# Side-chain replacements in an antibody against a cupin domain

The target is a cupin domain protein from Pirellulaceae: MSTLAQPGTAIDVGPLGAAFAEASPGILLKTDAMKVRRLIISKGKEIPEHKATGEITVHCIEGNVLFHCLGNSIELTAGKLLYLPAGELHAVTARENSTLLVTMLSAN

The starting antibody Fv, numbered sequentially along its heavy (H:) and light (L:) chains, is: VH: EVQLVESGPGLVQPSQSLSITCTVSGFSLKFYEVHWVRQSPGKGLEWLGVISVYGNNAYNAAFISRLSITKDNSKSQVFFKMNSLQPNDTAVYYCDREDDEIFASVYWGQGTLVTVSA VL: DVLMTQSPLSLPVSLGDQASISCRSSQTVKDNFGDNNLEWYLQKPGQSPKLLIYKVSTRFYGVPDRFSGSGSGTDFTLKISRVEAEDLGVYYCFQSNYKSATFGGGTKLEIK

A model of the two together, with the target as the first chain:
């Protein structure tokens, strides 16, 4: 299913707060070159190890996750951003209810 | 519990407009888009369009000239309007929502039959 | 737009048979991020459609393992290893991307 990004439209990606239980992870925008997703991960849940076909950034909007990559576990809290090149294995463990904003570039 | 319920007129005269309301519960239209699909004897399932979280639309090109989808987040309602109905628009009309994790249509209304009289 | 063509249109079987349904797209369903957004749905008479397979080959929760999806590029197949009475109905392939969404024309699985 496609939801086209409208140029110049502001998308509210701030903390969900009380709306956390109601909100959906989803693709916020997608073009030929980039995709932006909101991930919503409940406390104690994990995203198992995987890799992306393009470069990614992971921006923690709220909460606390352990981001497992490159042989390390890196704590991401609100306001922190992490970069990974294409093909790098990573996994995520939510230590608190957490919202992440993930931007992915297409593979050229 | 996620639910979607379509409410439509049942019978429509040729050349008239169709209005269907999809009432949702168990989730918020602030965070979920809603899709429309119909099932007709002649063409099976046809995707008709979607209203996004921000209220903008994408439509099947075959319907874009006569279809309008709107919503009211506070009422938990999505409004489907299609103009200039003809007998081959007789179908069961569904609203549906995708699953959170897989982004495929898992939650469907029961559908509402719309018959366009000959 | 992407055109989805299914074959056969009707597939008569005996219970216990293997069934194979083909779906072809007019262009690749693989997006620029490596995802193949190809799904299979079953609609039984009087019921809403039900998701069987997403991303070409991943079974949705609760779908029996006698269902399998395969394919790549523009050619996709749904197989049922041993047809049961509950499997009868109309099968649809479906593609979506940020530009369009399209069902195939359907394949009716029915008893000989």
């Amino acid at each position: 299913m496609s939801t086209l990004a409208q140029p110049g439209t502001a998308i509210d990606v701030g903390p969900l707060g009380a709306a956390f239980a109601e909100a959906s992870p989803g693709i916020l925008l997608k073009t030929d070159a980039m995709k932006v997703r909101r991930l919503i991960i409940s406390k104690g849940k994990e995203i198992p190890e995987h890799k992306a076909t393009g470069e990614i950034t992971v921006h923690c909007i709220e909460g606390n996750v352990l981001f497992h990559c490159l042989g390390n576990s890196i704590e991401l809290t609100a306001g922190k951003l992490l970069y990974l090149p294409a093909g790098e294995l990573h996994a995520v463990t939510a230590r608190e209810n957490s919202t992440l904003l993930v931007t992915m570039l297409s593979a050229n | 519990e996620v639910q979607l319920v379509e409410s439509g007129p049942g019978l429509v005269q040729p050349s008239q407009s169709l209005s269907i309301t999809c009432t949702v519960s168990g989730f918020s239209l602030k965070f979920y888009e809603v899709h429309w699909v119909r099932q007709s004897p002649g063409k099976g399932l046809e995707w008709l369009g979607v209203i996004s979280v921000y209220g903008n639309n994408a439509y099947n090109a075959a319907f874009i000239s006569r279809l309008s989808i709107t919503k009211d987040n506070s009422k938990s309602q999505v409004f489907f309007k299609m103009n200039s109905l003809q007998p081959n628009d007789t179908a069961v009309y569904y609203c549906d929502r995708e699953d959170d994790e897989i982004f495929a249509s898992v939650y469907w209304g029961q559908g509402t039959l719309v018959t366009v009289s000959a | 737009d992407v055109l989805m063509t299914q074959s056969p249109l009707s597939l008569p079987v005996s219970l216990g048979d293997q069934a194979s349904i083909s779906c072809r797209s007019s262009q690749t369903v693989k997006d620029n991020f490596g995802d193949n957004n190809l799904e299979w749905y079953l609609q039984k008479p009087g019921q809403s459609p039900k998701l069987l397979i997403y991303k070409v080959s991943t079974r949705f929760y609760g779908v029996p393992d006698r269902f399998s999806g395969s394919g790549s590029g523009t050619d996709f197949t749904l197989k049922i290893s041993r047809v049961e009475a509950e499997d009868l109905g109309v099968y649809y392939c479906f593609q979506s991307n940020y530009k369009s969404a399209t069902f195939g024309g359907g394949t009716k699985l029915e008893i000989k």

All structures here are computed, and the effect of each replacement is inferred from those models rather than measured.

## Around target Ser24, Asp32 and Lys30

H:Tyr32, in CDR-H1, rests against target Ser24. After H:Y32F, how well does this binder bind?

Prediction: Probably about as well as before, so the starting design remains the baseline. Phenylalanine keeps the Ser24 contact, suggesting that the hydroxyl adds little.

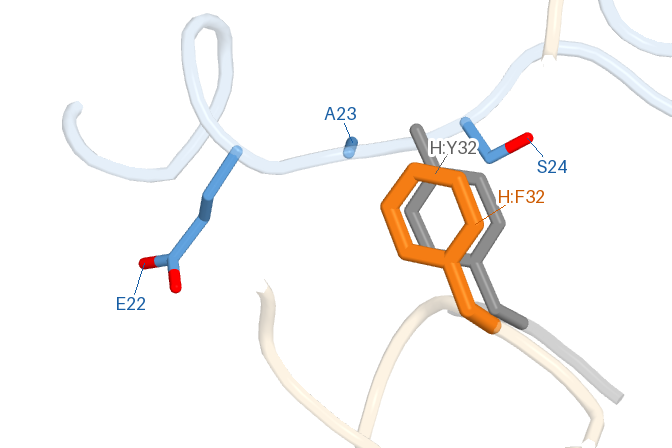
H:Y32F beside target Glu22, Ala23 and Ser24, with the old side chain gray, the new one orange and target residues blue. Dashes in these pictures mark polar contacts in a single prediction; some don't hold up in repeat predictions, and the text doesn't count them.

The next variant combines H:Y32N, L:N32D and L:A101E. H:Tyr32 touches target Ser24, L:Asn32 in CDR-L1 hydrogen-bonds to the backbone at target Asp32 and Ala107, and L:Ala101 in CDR-L3 grazes target Met1. Does this variant lose affinity?

Prediction: Yes, a large loss is expected, and the baseline stands. The model cannot place the antibody reliably. Losing a ring or adding negative charges could be responsible, but the replacements cannot be judged separately.

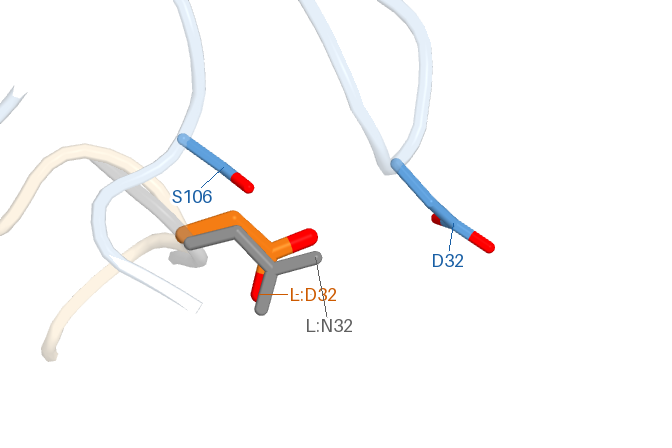
L:N32D with target Asp32 and Ser106.

Suppose someone swapped in L:N32H alone, at the asparagine that bonds to the backbone of target Asp32 and Ala107. Would that be an upgrade?

Prediction: No, a steep downgrade, with no dependable binding geometry. Both variants that remove this asparagine fare badly, so its small, neutral amide may fit here in a way that neither an acid nor a ring can.

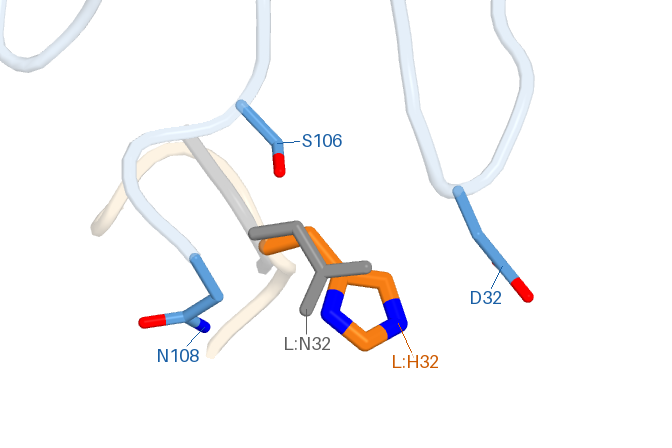
L:N32H with target Asp32, Ser106 and Asn108.

L:Asn37, also in CDR-L1, has no consistent contact with the target. Could L:N37Y cost the binder some of its grip?

Prediction: No, the modelled grip tightens, and this variant becomes the baseline. Tyrosine just reaches target Lys30. So light a contact hardly explains the gain, though the ring may also support the surrounding loop.

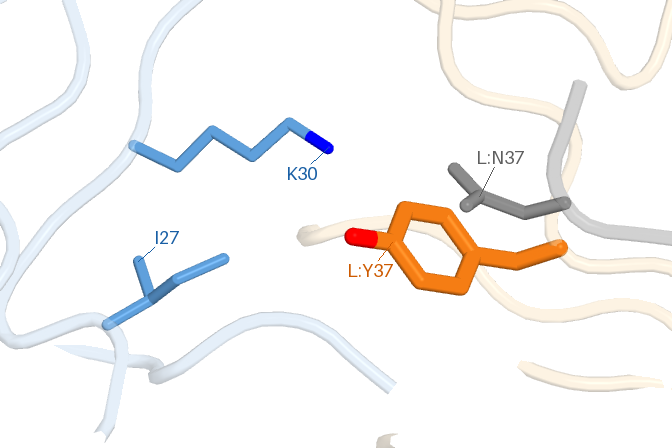
L:N37Y with target Ile27 and Lys30.

## The heavy-chain loops and target Lys35

H:Phe31, in CDR-H1, lies against target Leu16, Ala19, Glu22 and Ala23. H:Glu101 in CDR-H3 makes no lasting contact, and L:Ser100 in CDR-L3 brushes target Met1. What happens to binding when the binder carries H:F31N, H:E101W and L:S100T?

Prediction: Binding probably deteriorates sharply, and the variant is dropped. The complex has no trustworthy arrangement. Taking an aromatic ring off a mostly nonpolar patch is a plausible cause, although the other replacements may contribute.

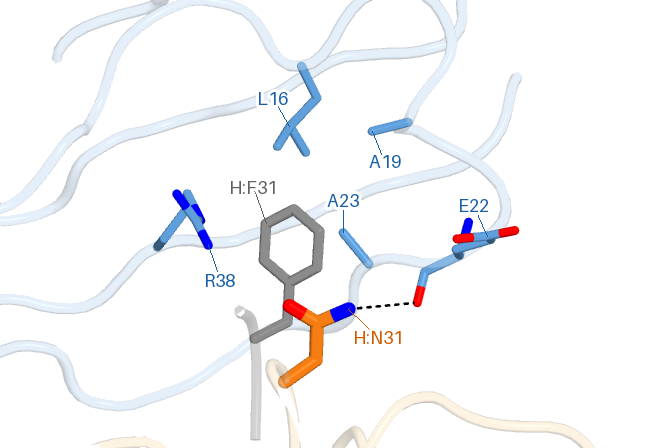
H:F31N with target Leu16, Ala19, Glu22, Ala23 and Arg38.

H:Val53, in CDR-H2, does not regularly touch the target. After H:V53R, how well does this binder bind?

Prediction: Probably about as well as before, and valine stays. The arginine comes close to target Arg38, another positive charge. Its flexibility may let it limit the repulsion, but it finds no favorable partner.

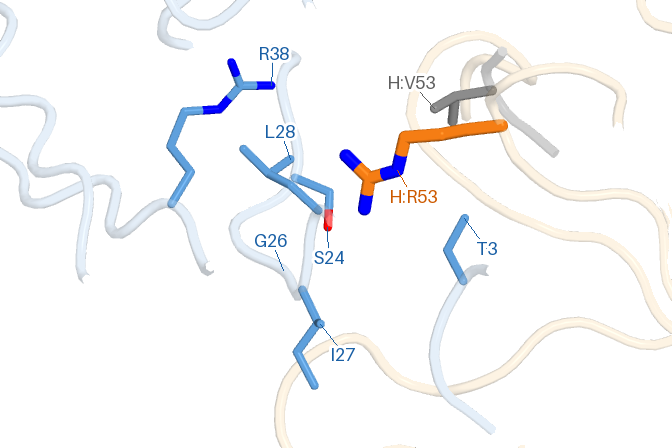
H:V53R with target Thr3, Ser24, Gly26, Ile27, Leu28 and Arg38.

L:Asp35, in CDR-L1, forms a salt bridge with target Lys35. Does the L:D35T variant lose affinity?

Prediction: Yes, predicted affinity falls heavily, so aspartate is kept. The model no longer settles on a binding position. Threonine is uncharged and cannot replace the salt bridge, which suggests that this pairing helps anchor the loop.

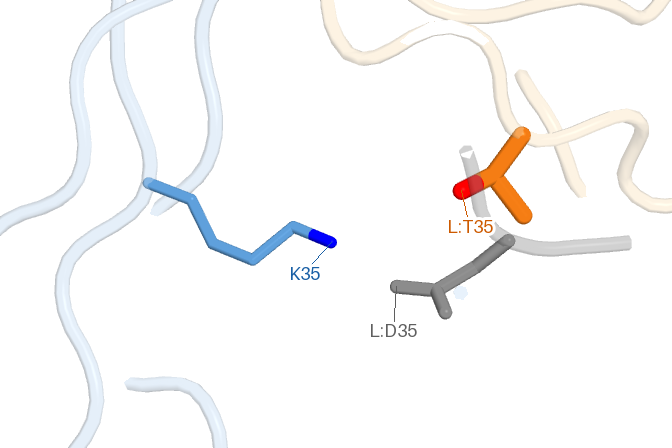
L:D35T with target Lys35.

H:Phe31 covers the target patch of Leu16, Ala19, Glu22 and Ala23. In CDR-H3, H:Glu98 touches target Met1 and hydrogen-bonds to its backbone, while H:Asp100 leans on target Pro25. Suppose someone swapped in H:F31W, H:E98Q and H:D100N. Would that be an upgrade?

Prediction: Yes, a predicted upgrade, and all three enter the baseline. H:Trp31 contacts Leu16, Glu22, Ala23 and Ser24 and adds a hydrogen bond to Glu22. H:Gln98 still touches Met1 without the hydrogen bond, and H:Asn100 skims Ser24 and Pro25. Tryptophan offers both a broad ring and an NH donor, which may suit this patch, but the credit belongs to the set.

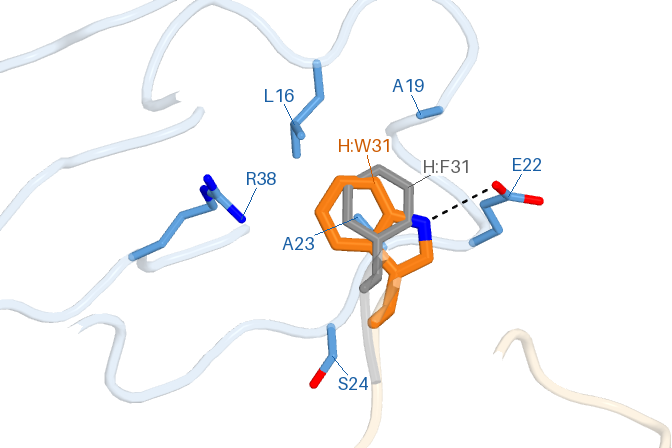
H:F31W with target Leu16, Ala19, Glu22, Ala23, Ser24 and Arg38.

## CDR-L1 and the surface around target Lys30

H:Gln98 touches target Met1, and L:Asp31 forms a salt bridge with target Lys30. L:Phe33 nestles among target Lys30, Ala33, Met34, Lys35, Met104, Leu105 and Ser106, with a backbone hydrogen bond to Thr53. Could H:Q98E, L:D31W and L:F33Y together cost the binder some of its grip?

Prediction: Yes, the computed grip loosens greatly, and none is retained. The antibody's placement becomes uncertain. Tryptophan cannot make the Lys30 salt bridge, and a hydroxyl may crowd the phenylalanine's pocket, but neither effect is isolated.

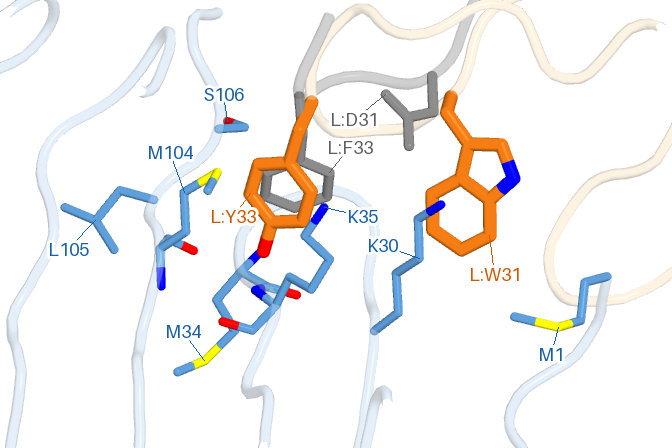
L:F33Y and L:D31W, superimposed on the earlier design's pose, with target Met1, Lys30, Met34, Lys35, Met104, Leu105 and Ser106.

What happens to binding with L:F33L alone, which replaces the ring lodged among target Lys30, Met34, Lys35, Met104 and their neighbors?

Prediction: Binding probably deteriorates a great deal, so phenylalanine stays. Leucine retains Lys30, Lys35, Met104, Ser106 and the Thr53 bond but loses Ala33, Met34 and Leu105. L:Asn32 also loses its backbone bond to target Ala107. Being nonpolar is apparently not enough: the pocket seems to need the ring's size and shape.

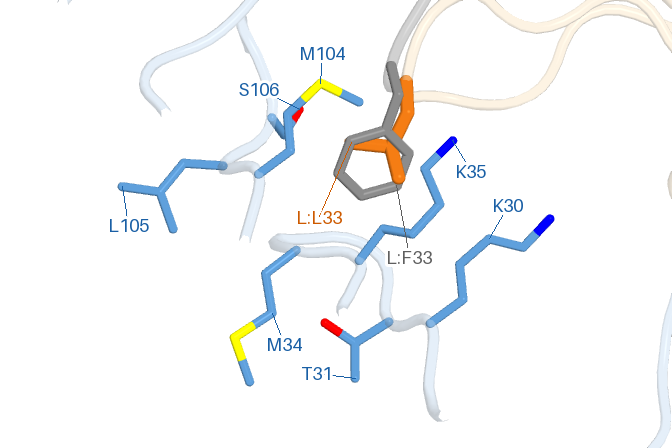
L:F33L with target Lys30, Thr31, Met34, Lys35, Met104, Leu105 and Ser106.

Next along the loop, L:Gly34 makes glancing contact with target Thr53. After L:G34D, how well does this binder bind?

Prediction: Probably about as well as before, and glycine remains. Aspartate sits more firmly against Thr53. Elsewhere, H:Glu33 gains hydrogen bonds to target Thr3 and H:Gln98 to the Met1 backbone, while L:Phe33 loses touch with target Ala33. The position seems to have room for a side chain without profiting from this one.

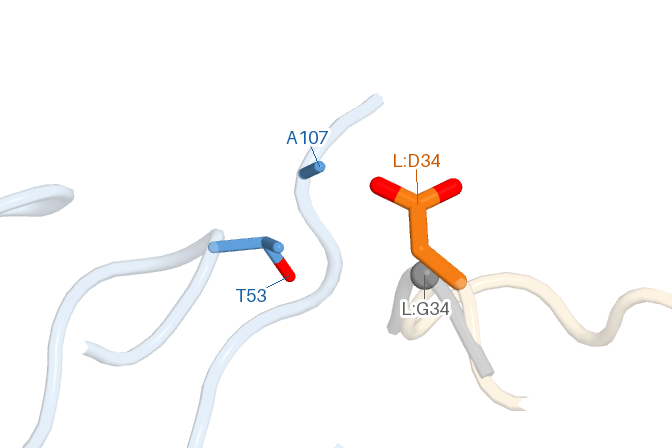
L:G34D with target Thr53 and Ala107.

L:Tyr37 lightly touches target Lys30. Does the L:Y37F variant lose affinity?

Prediction: No, affinity is expected to be preserved, and the baseline keeps tyrosine. Phenylalanine makes the same faint contact, so the earlier gain over asparagine likely comes from the ring more than the hydroxyl.

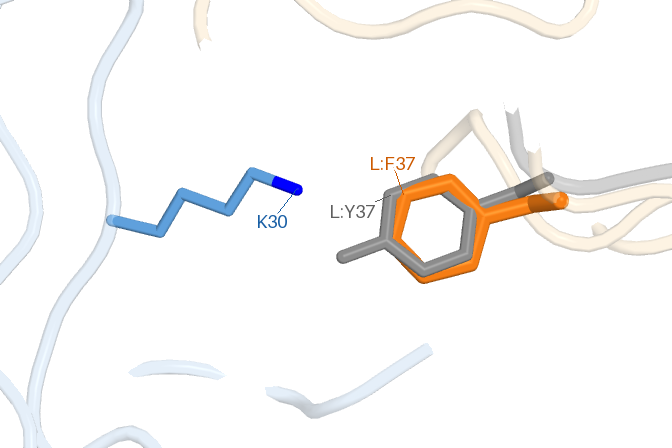
L:Y37F with target Lys30.

## From the target's N-terminus to its Arg37

H:Tyr54, in CDR-H2, lies against target Leu4, Ala5 and Ile11 and hydrogen-bonds to the backbone of Leu28. Suppose someone swapped in H:Y54F. Would that be an upgrade?

Prediction: No, more of a wash in the model, and tyrosine stays. Phenylalanine holds Leu4 and Ala5 but gives up Ile11 and the hydrogen bond. Those lost contacts appear dispensable while the ring remains.

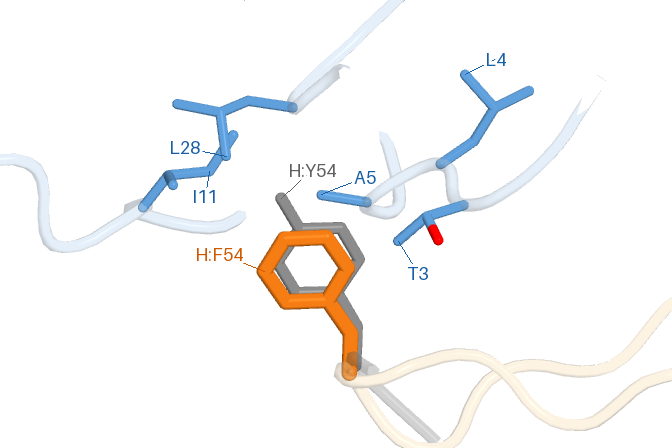
H:Y54F with target Thr3, Leu4, Ala5, Ile11 and Leu28.

H:Trp31 spans target Leu16, Glu22, Ala23 and Ser24, with a hydrogen bond to Glu22. Could H:W31L cost the binder some of its grip?

Prediction: Yes, the predicted grip loosens drastically, and tryptophan is retained. Leucine reaches only Ala23. H:Tyr32 gains a hydrogen bond to target Ser24, but H:Tyr54 and H:Asn56 lose theirs to the backbone of target Leu28 and Leu4. A large aromatic side chain seems necessary to cover this patch, and may help seat CDR-H2 too.

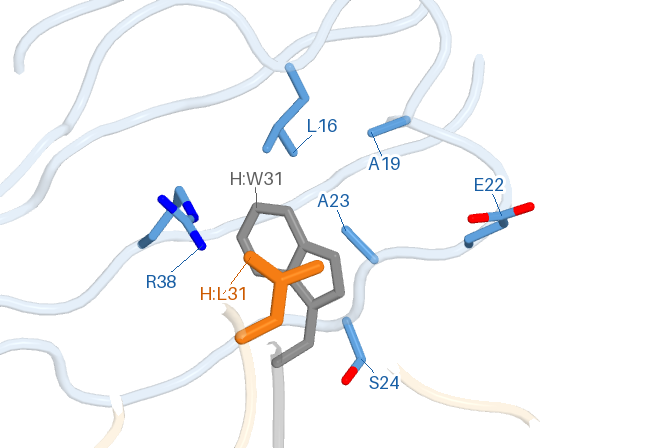
H:W31L with target Leu16, Ala19, Glu22, Ala23, Ser24 and Arg38.

The pocket holding L:Phe33 includes target Met34, Met104 and Leu105, along with positively charged Lys30 and Lys35. What happens to binding when the binder carries L:F33E?

Prediction: Binding probably deteriorates severely, and the baseline is unchanged. Glutamate touches only Lys35 and Met104. It forms a salt bridge with Lys35, but L:Asp35 loses its own. The bonds from L:Asn32 to target Ala107 and from H:Tyr54 to target Leu28 also disappear, and new ones from H:Glu33 to target Thr3 and H:Gln98 to target Met1 do not compensate. As with leucine, the likely problem is an underfilled pocket.

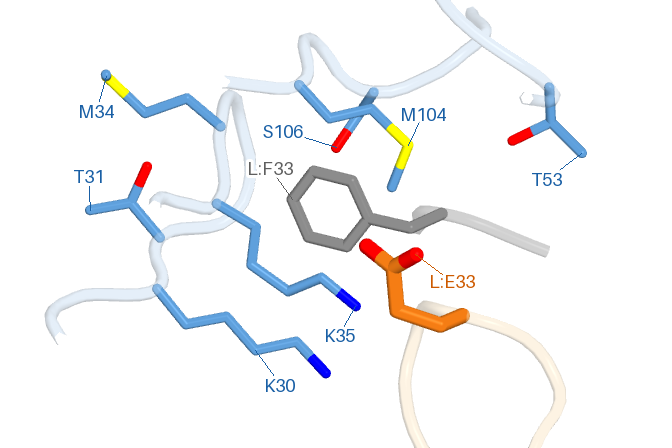
L:F33E with target Lys30, Thr31, Met34, Lys35, Thr53, Met104 and Ser106.

H:Phe103, in CDR-H3, rests on target Gly26 and Ile27. After H:F103E, how well does this binder bind?

Prediction: Probably better than before, and this variant becomes the baseline. Glutamate trades those contacts for a salt bridge with target Arg37. Here the ring apparently contributes less than a complementary charge, and the acid recruits a partner that has no other salt bridge to the binder.

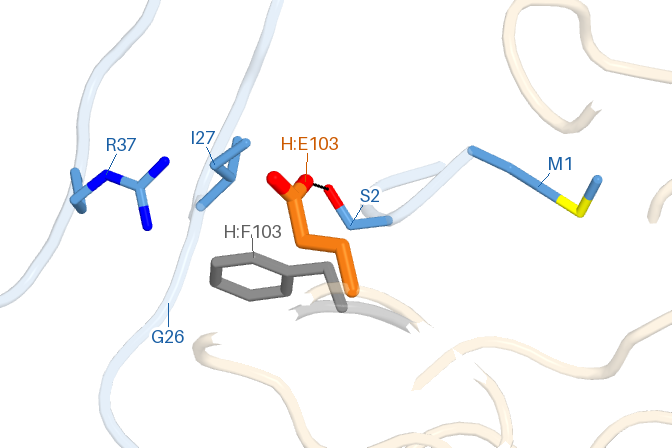
H:F103E with target Met1, Ser2, Gly26, Ile27 and Arg37.

## The whole interface

The best design carries H:F31W, H:E98Q, H:D100N, H:F103E and L:N37Y. It is predicted to bind far better than the starting antibody, with a confidently modelled interface.

Its sequence is: VH: EVQLVESGPGLVQPSQSLSITCTVSGFSLKWYEVHWVRQSPGKGLEWLGVISVYGNNAYNAAFISRLSITKDNSKSQVFFKMNSLQPNDTAVYYCDRQDNEIEASVYWGQGTLVTVSA VL: DVLMTQSPLSLPVSLGDQASISCRSSQTVKDNFGDNYLEWYLQKPGQSPKLLIYKVSTRFYGVPDRFSGSGSGTDFTLKISRVEAEDLGVYYCFQSNYKSATFGGGTKLEIK

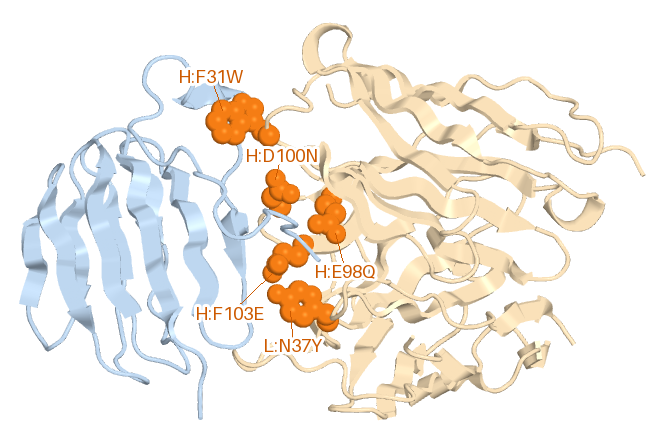
The whole final complex, with the target pale blue, the binder pale orange and side chains that differ from the start shown as orange spheres.

The predictions favor two aromatic anchors. L:Phe33 fills the pocket around target Met34, Lys35 and Met104, while a large ring at H:31, tryptophan in the best design, covers target Leu16, Glu22 and Ala23. Leucine is a poor substitute at either site.

They also favor acids facing the target's positive charges: L:Asp35 at Lys35, H:Glu103 at Arg37 and L:Asp31 at Lys30, although the last is never tested alone. L:Asn32 is best kept for its bonds to the target backbone. L:37 benefits from a ring near target Lys30, and its tyrosine hydrogen-bonds to that lysine in the final model. The hydroxyls at L:37, H:32 and H:54 nevertheless appear optional where tested.

The changes to avoid, on these predictions, are shrinking an anchor, removing the acid at L:35 or replacing the asparagine at L:32. A new salt bridge is favored when it adds a partner, but not when it empties a pocket and displaces an existing pair.